Client: The target is a Streptomyces regulatory protein, possibly a single domain: MTEAPHPSGTPDVQGAQIRVFSPNAGLVDGVPVTAPPYGDIQDVVLSILQQRAQQMGGPALAAITDDRFGSTIHLLVHPDGSTEQLA

The starting antibody Fv is: VH: EVQLVESGGGLVKPGGSLRLSCAASGFIFRNKSMNWVRQAPGKGLEWVGRISNFLPFTPTDYAAPVKGRFTISRDDSKNTLYLQMNSLKSEDTAVYYCTTLEFQLPTGTIVQYWGQGTLVTVSS VL: QSVLTQPPSVSGAPGQRVTISCTGSSSNIGAGYDVYWYQQLPGTAPKLIIYGNDKRPSGVPDRFSASKSGPSASLAITGLQAEDEADYYCQSVDDSLSNNPVFGTGTKVTVL

The two are predicted to dock like this:
Amino acid sequence: MTEAPHPSGTPDVQGAQIRVFSPNAGLVDGVPVTAPPYGDIQDVVLSILQQRAQQMGGPALAAITDDRFGSTIHLLVHPDGSTEQLA
Amino acid sequence: EVQLVESGGGLVKPGGSLRLSCAASGFIFRNKSMNWVRQAPGKGLEWVGRISNFLPFTPTDYAAPVKGRFTISRDDSKNTLYLQMNSLKSEDTAVYYCTTLEFQLPTGTIVQYWGQGTLVTVSS
Amino acid sequence: QSVLTQPPSVSGAPGQRVTISCTGSSSNIGAGYDVYWYQQLPGTAPKLIIYGNDKRPSGVPDRFSASKSGPSASLAITGLQAEDEADYYCQSVDDSLSNNPVFGTGTKVTVL
């Protein structure tokens, strides 16, 4: 039994749920992540989302809630690492 | 591959100004936090400051000795990081490096890239 | 501002083991922040040799190892070689400084 050589559609339209506590700490889908000293939590989050996009063969959607700014933004991250902020 | 090249160093008198550049290539510059680190001759490493790209914000952070005198900026269309240094003092004499991180997946390995450094000498 | 304290120098003969301590405080290493280690060969830019307390980037020999305990960290170099003669710096984050990076004072390793 073999699977198709490419994906037939988007498997998850809800996207990742990201929460940022500080420049160094956050959650990705409830799993703690940390940033290295010269990094920022965004660097780690964007890397994770890009990897998901590459695995899916299409853009990864994320809702990012940043406690420092009290805001939620919606972001598309493409397999090539480019990003697109949604309204 | 990834390259960081600093320029703009030189000799300047106390109270003067100088602007350093860091030309970047081989990665998506807009997605990366960028840092300046300096090292006075014969001395240790000292973090100078950071510019992040937190959508939609680009926050900057500075070490206390340079706050108010140095300004970090970036031009994402030119893949270039800048350090504007004003009111220079003899204690600002150092090699200045730009640096950034790559977080590699799936391994989780961190790779750090440094430029070659550019020398700033503040002397009468 | 806070700094991580390292011995100014350590030395060892080829083949020996040397260790470098990195002493922080409750606002940095003692608060649970990760420790990073850098090697700087003479006349060159620093190179990351340990990240995340104890992990080696690709290409760093396994004779470099590190650990963290409480507010302190340690780098060990086993099988000391002439090429290991360099300056070594630890680094962490200090939350009393809005999570800014802080370096250790640096340690010169001399190979006898």
């Amino acid at each position: 039994m073999t699977e198709a050589p490419h994906p037939s559609g988007t498997p998850d339209v809800q996207g990742a749920q990201i929460r940022v506590f500080s420049p160094n700490a956050g959650l990705v889908d409830g799993v703690p992540v940390t940033a290295p000293p010269y990094g920022d939590i965004q660097d780690v989050v964007l890397s994770i989302l890009q990897q998901r996009a590459q695995q899916m063969g299409g853009p990864a959607l994320a809702a990012i809630t940043d406690d420092r700014f009290g805001s939620t933004i919606h972001l598309l991250v493409h397999p090539d690492g480019s990003t697109e902020q949604l309204a | 591959e990834v390259q960081l090249v600093e320029s703009g160093g030189g000799l300047v008198k106390p109270g003067g100004s100088l602007r350093l550049s860091c030309a970047a290539s081989g990665f998506i510059f807009r997605n990366k936090s960028m840092n300046w680190v300096r090292q006075a001759p014969g001395k240790g490493l000292e973090w100078v400051g950071r510019i992040s790209n937190f959508l939609p914000f680009t926050p900057t952070d500075y070490a206390a000795p340079v706050k108010g005198r140095f300004t970090i900026s970036r031009d994402d269309s030119k893949n270039t990081l800048y350090l504007q240094m004003n009111s220079l003092k003899s204690e600002d004499t150092a090699v200045y490096y730009c640096t950034t991180l790559e977080f590699q997946l799936p391994t989780g390995t961190i790779v750090q890239y440094w430029g070659q450094g550019t020398l700033v000498t503040v002397s009468s | 501002q806070s700094v991580l304290t390292q011995p100014p120098s350590v030395s060892g003969a080829p083949g020996q083991r040397v260790t470098i301590s990195c002493t922080g405080s409750s606002s940095n290493i003692g608060a649970g922040y990760d420790v990073y280690w850098y090697q700087q060969l003479p006349g060159t830019a620093p190179k990351l040799i340990i990240y995340g307390n104890d992990k080696r980037p690709s290409g760093v020999p396994d004779r470099f190892s590190a650990s963290k305990s409480g507010p302190s960290a340690s780098l060990a170099i086993t099988g000391l070689q002439a090429e290991d003669e360099a300056d070594y710096y630890c680094q962490s984050v200090d939350d009393s400084l809005s999570n800014n990076p802080v370096f250790g004072t640096g340690t010169k390793v001399t190979v006898l």

How does it sit?

Consultant: All structures and binding outcomes here are computed, not measured. Numbering runs sequentially along the heavy chain (HC), light chain (LC) and target. Both antibody chains surround target Tyr38, in the loop containing Pro36 and Pro37. HC Ser52 and Ser33 hydrogen-bond to target Asp40 and Asp43, while CDR-H3 lies along the target helix from Val44 to Gln51.

Client: HC Ser33 makes that Asp43 contact, and HC Leu55 grazes target Ile73, Thr83 and Gln85. With Ser33Val and Leu55Gln, does the binder hold on differently?

Consultant: Yes, its predicted hold is far weaker, and no reliable pose emerges. A branched side chain without a hydroxyl may suit the aspartate poorly, though either edit could be responsible.

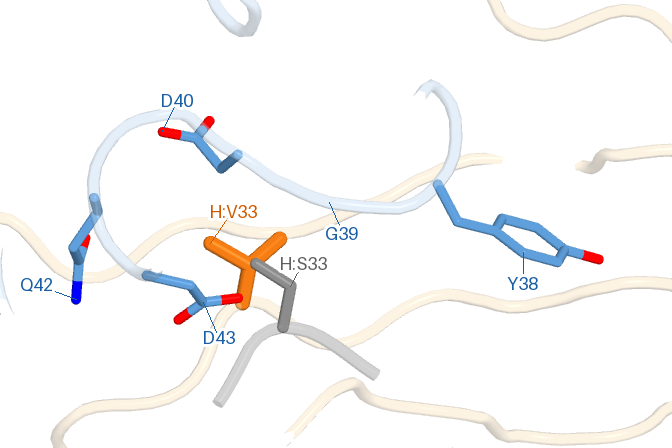
HC Ser33Val near target Asp40 and Asp43, with old side chains gray, new ones orange and target residues blue. Each close-up shows one of several predicted models, with close polar atoms joined by dashes; some don't hold up in repeat predictions, and the text doesn't count them.

Client: HC Leu105 packs against target Ser47, Ile48 and Gln51, and LC Val93 against target Pro37. Would Leu105Ala with Val93Ser be worse or better?

Consultant: Neither, as modelled. Ala105 still reaches the helix and HC Pro106 now meets target Gln51, while Ser93 only brushes Pro37. Neither original side chain seems essential.

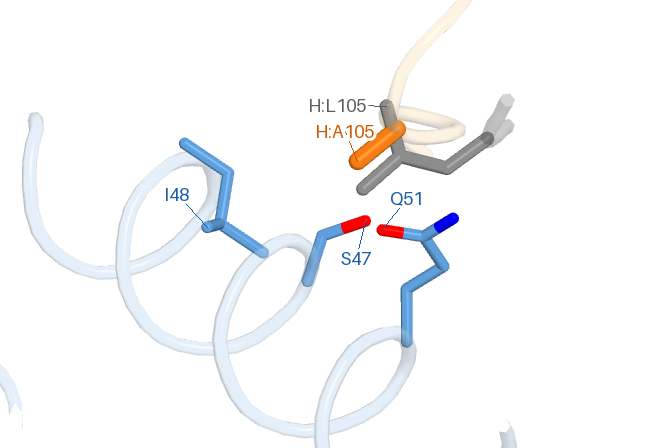
HC Leu105Ala beside target Ser47, Ile48 and Gln51.

Client: HC Phe103 rests on target Val44 and Ser47, its backbone hydrogen-bonding to Ser47. Say we combine Phe103Tyr with HC Leu105Ile, on the same helix. Gain, loss or no real change?

Consultant: No real change is predicted. Tyr103 keeps those contacts and Ile105 packs on target Ile48 and Gln51, so similar shapes appear interchangeable here.

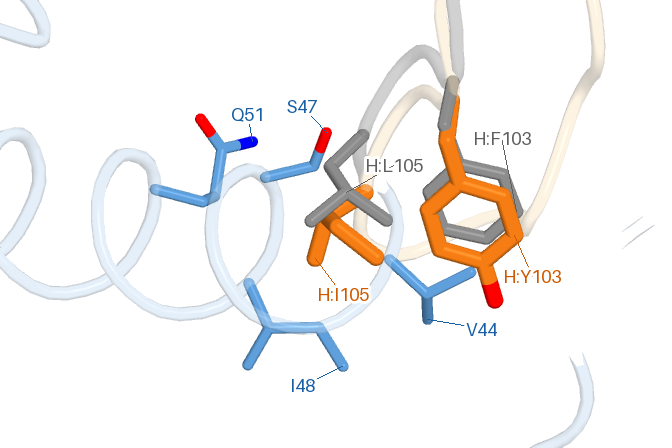
HC Phe103Tyr and Leu105Ile with target Val44, Ser47, Ile48 and Gln51.

Client: HC Phe54 touches target Ile41 and Gln42. Does binding survive Phe54Leu, again with HC Leu105Ile on the helix?

Consultant: Yes, it is predicted to stay intact. Ile105 keeps the helix contacts, while Leu54 finds no lasting partner, suggesting the ring contributes little in this pose.

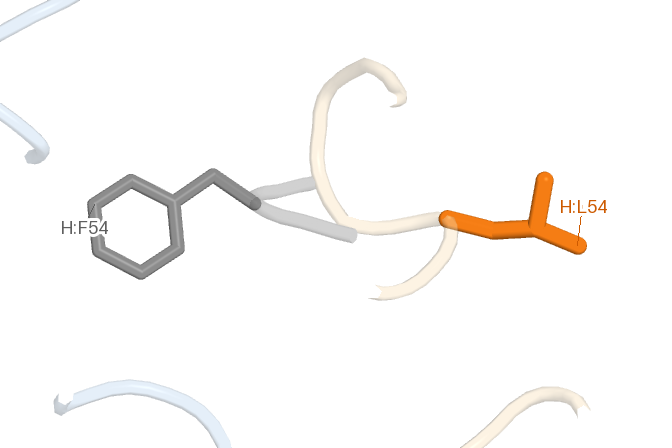
HC Phe54Leu, with the old binder overlaid on the new pose and no target residue close enough to draw.

Client: Would HC Leu55Ala and Phe103Asn, changing the glancing leucine and the ring on target Val44, beat the parent sequence?

Consultant: Probably not; the pair is predicted to fall short, with no dependable pose. Both edits remove nonpolar surface, which may explain it.

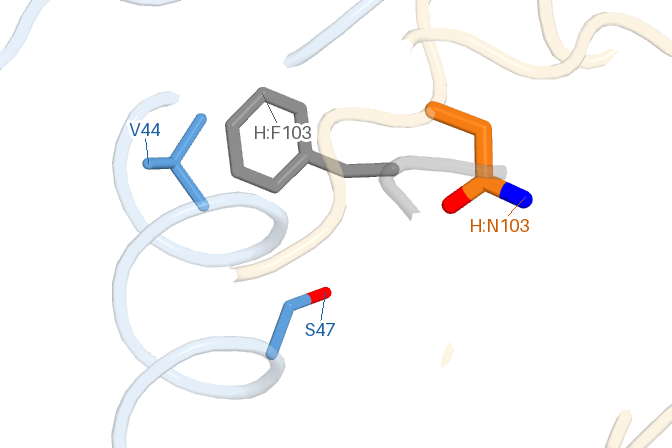
HC Phe103Asn overlaid on the earlier design's pose, beside target Val44 and Ser47.

Client: HC Phe57 packs against target Phe69, and HC Leu105 against the helix. If we swap in Phe57Pro and Leu105Pro, does the hold change?

Consultant: Yes, the predicted hold is far better, and this becomes the parent sequence. Both prolines keep their predecessors' contacts. HC Arg30, Arg50 and Asn53 gain hydrogen bonds to target Thr83, the Pro37 backbone and Asp43, respectively, while HC Phe54 leaves target Gln42. Proline restricts the backbone, so it may steady these loops in a useful shape, though I cannot separate the two edits.

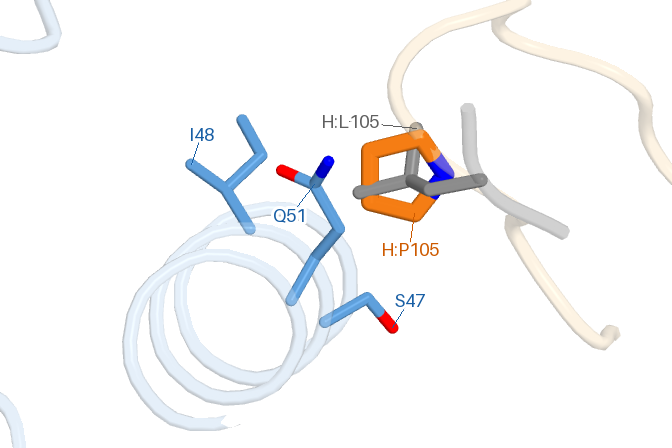
HC Leu105Pro against target Ser47, Ile48 and Gln51.

Client: HC Ile28 sits on target Gly81, and HC Thr99 on target Tyr38. Would Ile28Pro with Thr99Arg be worse or better?

Consultant: Worse, by prediction. Pro28 loses contact, Arg99 still meets Tyr38, and HC Phe103 loses its hydrogen bond to target Ser47. A long, charged residue may crowd the tyrosine pocket, or the lost Gly81 contact may matter.

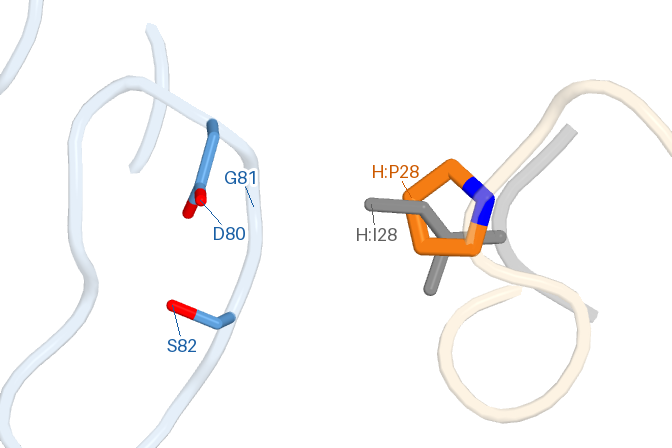
HC Ile28Pro near target Asp80, Gly81 and Ser82.

Client: HC Gln112 packs on target Tyr38, and LC Tyr36 on target Pro36 and Pro37. Gain, loss or no real change from Gln112Met and Tyr36Phe?

Consultant: No real change in computed binding. Both replacements preserve that packing, which may be what counts here. Elsewhere, hydrogen bonds to the target's Pro37 backbone and Tyr38 disappear while others form to its Gln42.

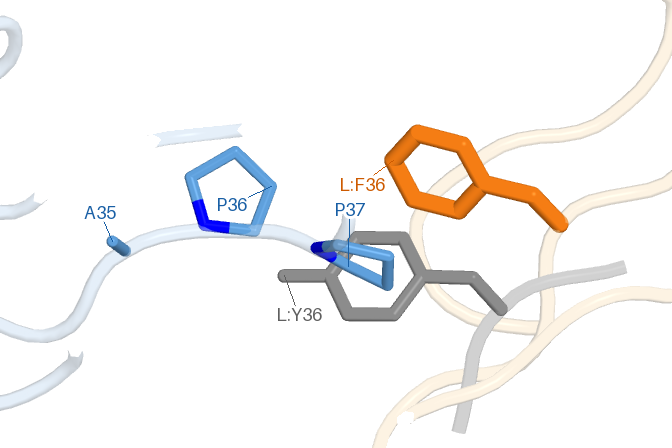
LC Tyr36Phe beside target Ala35, Pro36 and Pro37.

Client: In the parent sequence, HC Leu101 touches target Pro36 and Tyr38, and LC Val93 touches target Asn24 and Pro37. Does binding survive Leu101Ile with Val93Tyr?

Consultant: Yes, and it is predicted to improve greatly, so both carry forward into the parent sequence. Ile101 adds contact with Pro37. Tyr93 keeps valine's packing and hydrogen-bonds to the target backbone at Pro36, Pro37 and Tyr38. Prolines pack well against aromatic rings, and exposed backbone offers partners for a hydroxyl, so tyrosine plausibly suits this loop, though Ile101 may share the credit.

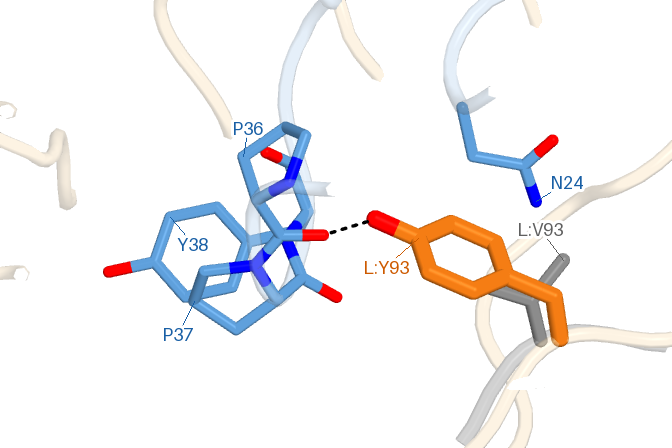
LC Val93Tyr with target Asn24, Pro36, Pro37 and Tyr38.

Client: HC Ser33 now packs on target Gly39 and Asp40, hydrogen-bonding to the Asp40 backbone and Asp43. HC Pro57 rests on target Phe69. Would Ser33Thr with Pro57Val beat the parent sequence?

Consultant: Probably not; it falls far short in the prediction. Thr33 keeps the Asp43 bonds but loses the one to Asp40, and Val57 leaves Phe69. Branching at 33 may be awkward, as with valine, or CDR-H2 may need its proline.

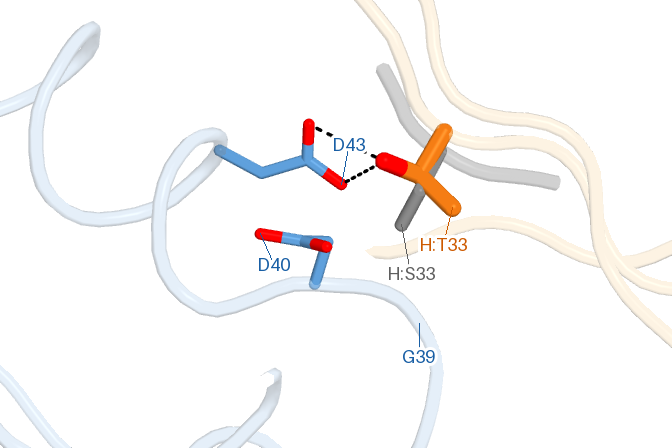
HC Ser33Thr beside target Gly39, Asp40 and Asp43.

Client: HC Ile28 touches target Gly81, while HC Asn31 hydrogen-bonds to that glycine's backbone and packs on target Leu46. Do Ile28Phe and Asn31Lys alter the hold?

Consultant: Yes, the modelled hold is far weaker, and the pose is uncertain. Larger side chains may not fit so close to the target backbone.

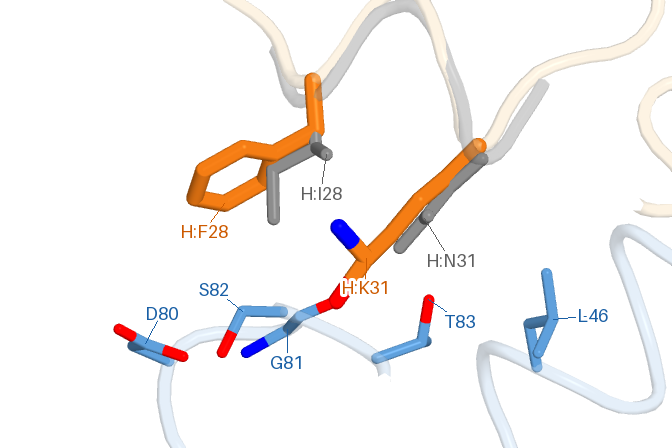
HC Asn31Lys and Ile28Phe near target Leu46, Gly81 and Thr83.

Client: Would HC Asn31Arg at that same spot, with HC Pro57Lys at target Phe69, be worse or better?

Consultant: Far worse, by prediction, with no trustworthy pose. Long cations may be poor substitutes for a compact amide and a rigid ring near nonpolar target residues.

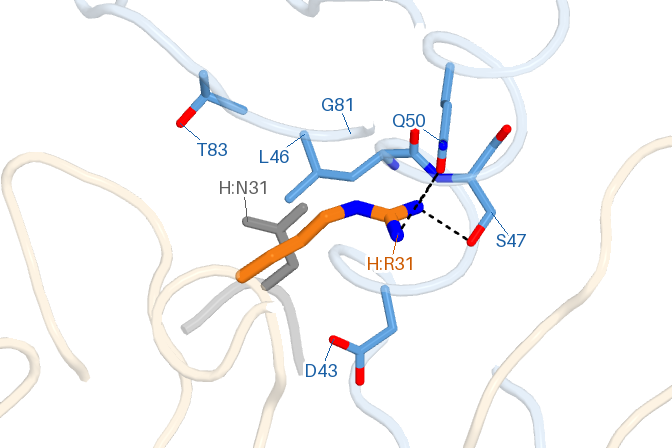
HC Asn31Arg near target Asp43, Leu46, Ser47 and Gly81.

Client: HC Lys32 just skims target Asp43 and Ser47. Say we pair Lys32Val with HC Pro57Ser, opposite target Phe69. Gain, loss or no real change?

Consultant: A large predicted loss, with no clear pose. Losing the proline is a recurring suspect, but lysine's charge may also help near the acidic target surface.

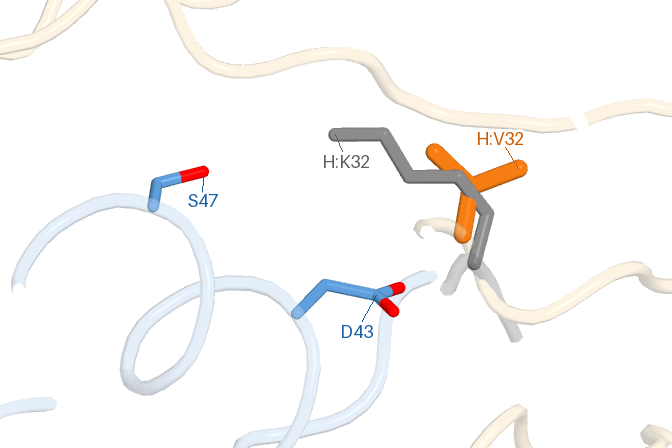
HC Lys32Val near target Asp43 and Ser47.

Client: HC Asn53 hydrogen-bonds to target Asp43, and HC Phe103 now packs on target Thr34, Val44, Ser47 and Ile48. Does binding survive Asn53Lys with Phe103His?

Consultant: No, it is predicted to weaken sharply, leaving the pose unresolved. Histidine may be too polar for that patch, and lysine too long to replace the amide despite its complementary charge.

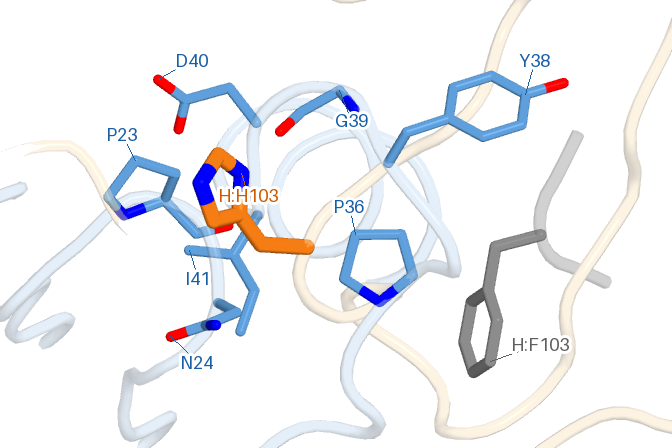
HC Phe103His overlaid on the earlier design's pose, with target residues including Pro36, Tyr38, Asp40 and Ile41.

Client: HC Gln112 now hydrogen-bonds to target Tyr38, and LC Gln91 to the target Pro37 backbone. Would Gln112Trp with Gln91Ile beat the parent sequence?

Consultant: Probably not; computed binding falls short. Both replacements pack on Pro37 and Tyr38, but those hydrogen bonds vanish. Since methionine was tolerated at 112 earlier, tryptophan's bulk or the loss of LC Gln91 seems a likelier cause than reduced polarity at 112.

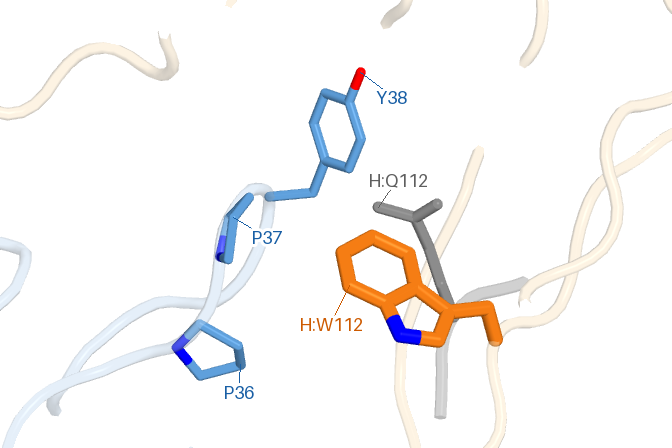
HC Gln112Trp beside target Pro36, Pro37 and Tyr38.

Client: HC Phe54 now packs on target Leu46, Leu75 and Thr83, while HC Lys32 skims target Asp43 and Ser47. Do Phe54Thr and Lys32Arg change the hold?

Consultant: Yes, the predicted hold drops steeply. Arg32 still only grazes Asp43, and Thr54 makes no stable contact. Replacing the ring was tolerated in the starting pose, but here it covers a hydrophobic patch and probably matters more.

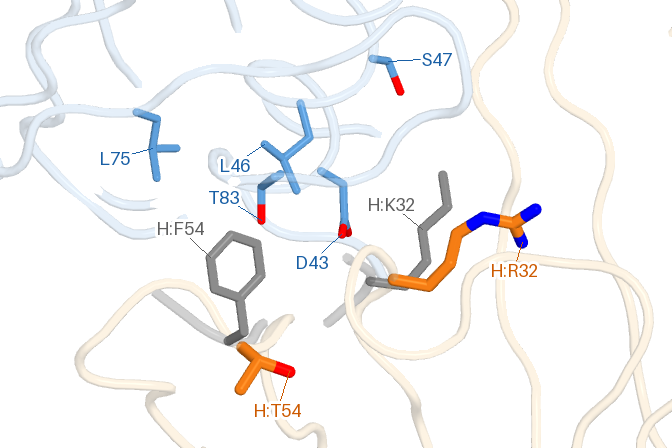
HC Phe54Thr and Lys32Arg with target Asp43, Leu46, Leu75 and Thr83.

Client: HC Arg30 hydrogen-bonds to target Thr83, and HC Pro56 packs on target Ile73. Would Arg30Ser with Pro56Ser be worse or better?

Consultant: Far worse, as modelled. Ser30 loses contact and Ser56 merely brushes target Gln42. Serine probably lacks both arginine's reach and proline's rigid, nonpolar surface.

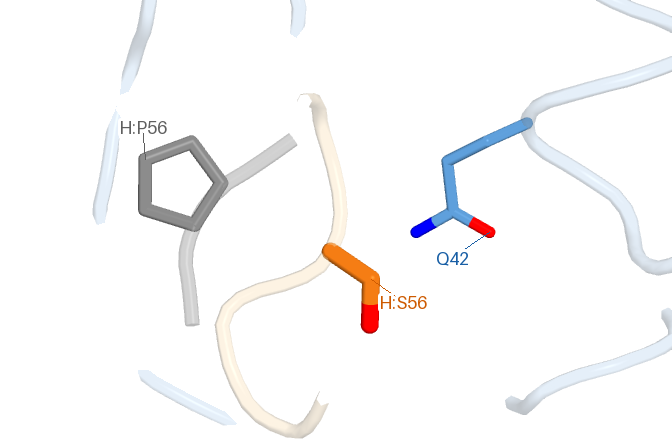
HC Pro56Ser near target Gln42, with the old binder overlaid on the new pose.

Client: Which design comes out best?

Consultant: The one carrying HC Phe57Pro, Leu101Ile and Leu105Pro with LC Val93Tyr. It is predicted to bind far better than the start, with a confidently modelled interface.

Its sequence is: VH: EVQLVESGGGLVKPGGSLRLSCAASGFIFRNKSMNWVRQAPGKGLEWVGRISNFLPPTPTDYAAPVKGRFTISRDDSKNTLYLQMNSLKSEDTAVYYCTTIEFQPPTGTIVQYWGQGTLVTVSS VL: QSVLTQPPSVSGAPGQRVTISCTGSSSNIGAGYDVYWYQQLPGTAPKLIIYGNDKRPSGVPDRFSASKSGPSASLAITGLQAEDEADYYCQSYDDSLSNNPVFGTGTKVTVL

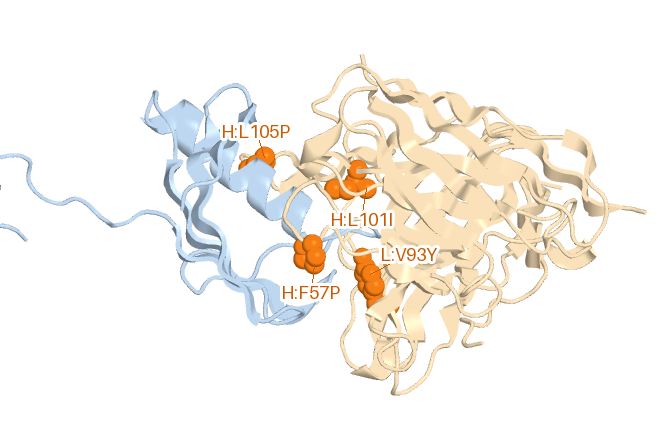
The final complex, with the target pale blue, the binder pale orange and side chains that differ from the start as orange spheres.

Client: So what does this target want?

Consultant: Every edit came paired, so individual preferences are inferences. Around the target's Pro36–Tyr38 loop, the predictions favor close packing plus hydrogen bonds: LC Tyr93, Tyr36 and Gln91, with HC Ile101, Thr99 and Gln112. At target Asp40 and Asp43 they favor small polar residues, namely HC Ser33, Ser52 and Asn53. The target helix suits a largely nonpolar aromatic at HC 103 and accepts several nonpolar residues at HC 105, with proline in the best design.

For target Leu46, Ile73, Leu75 and Phe69, they favor a hydrophobic, proline-rich CDR-H2, from HC Phe54 through Pro57. HC Ile28, Asn31 and Arg30 cover target Gly81 and Thr83. They argue against branching at HC 33, long cations at HC 31 or 53, extra bulk around target Tyr38, and giving up the CDR-H2 prolines.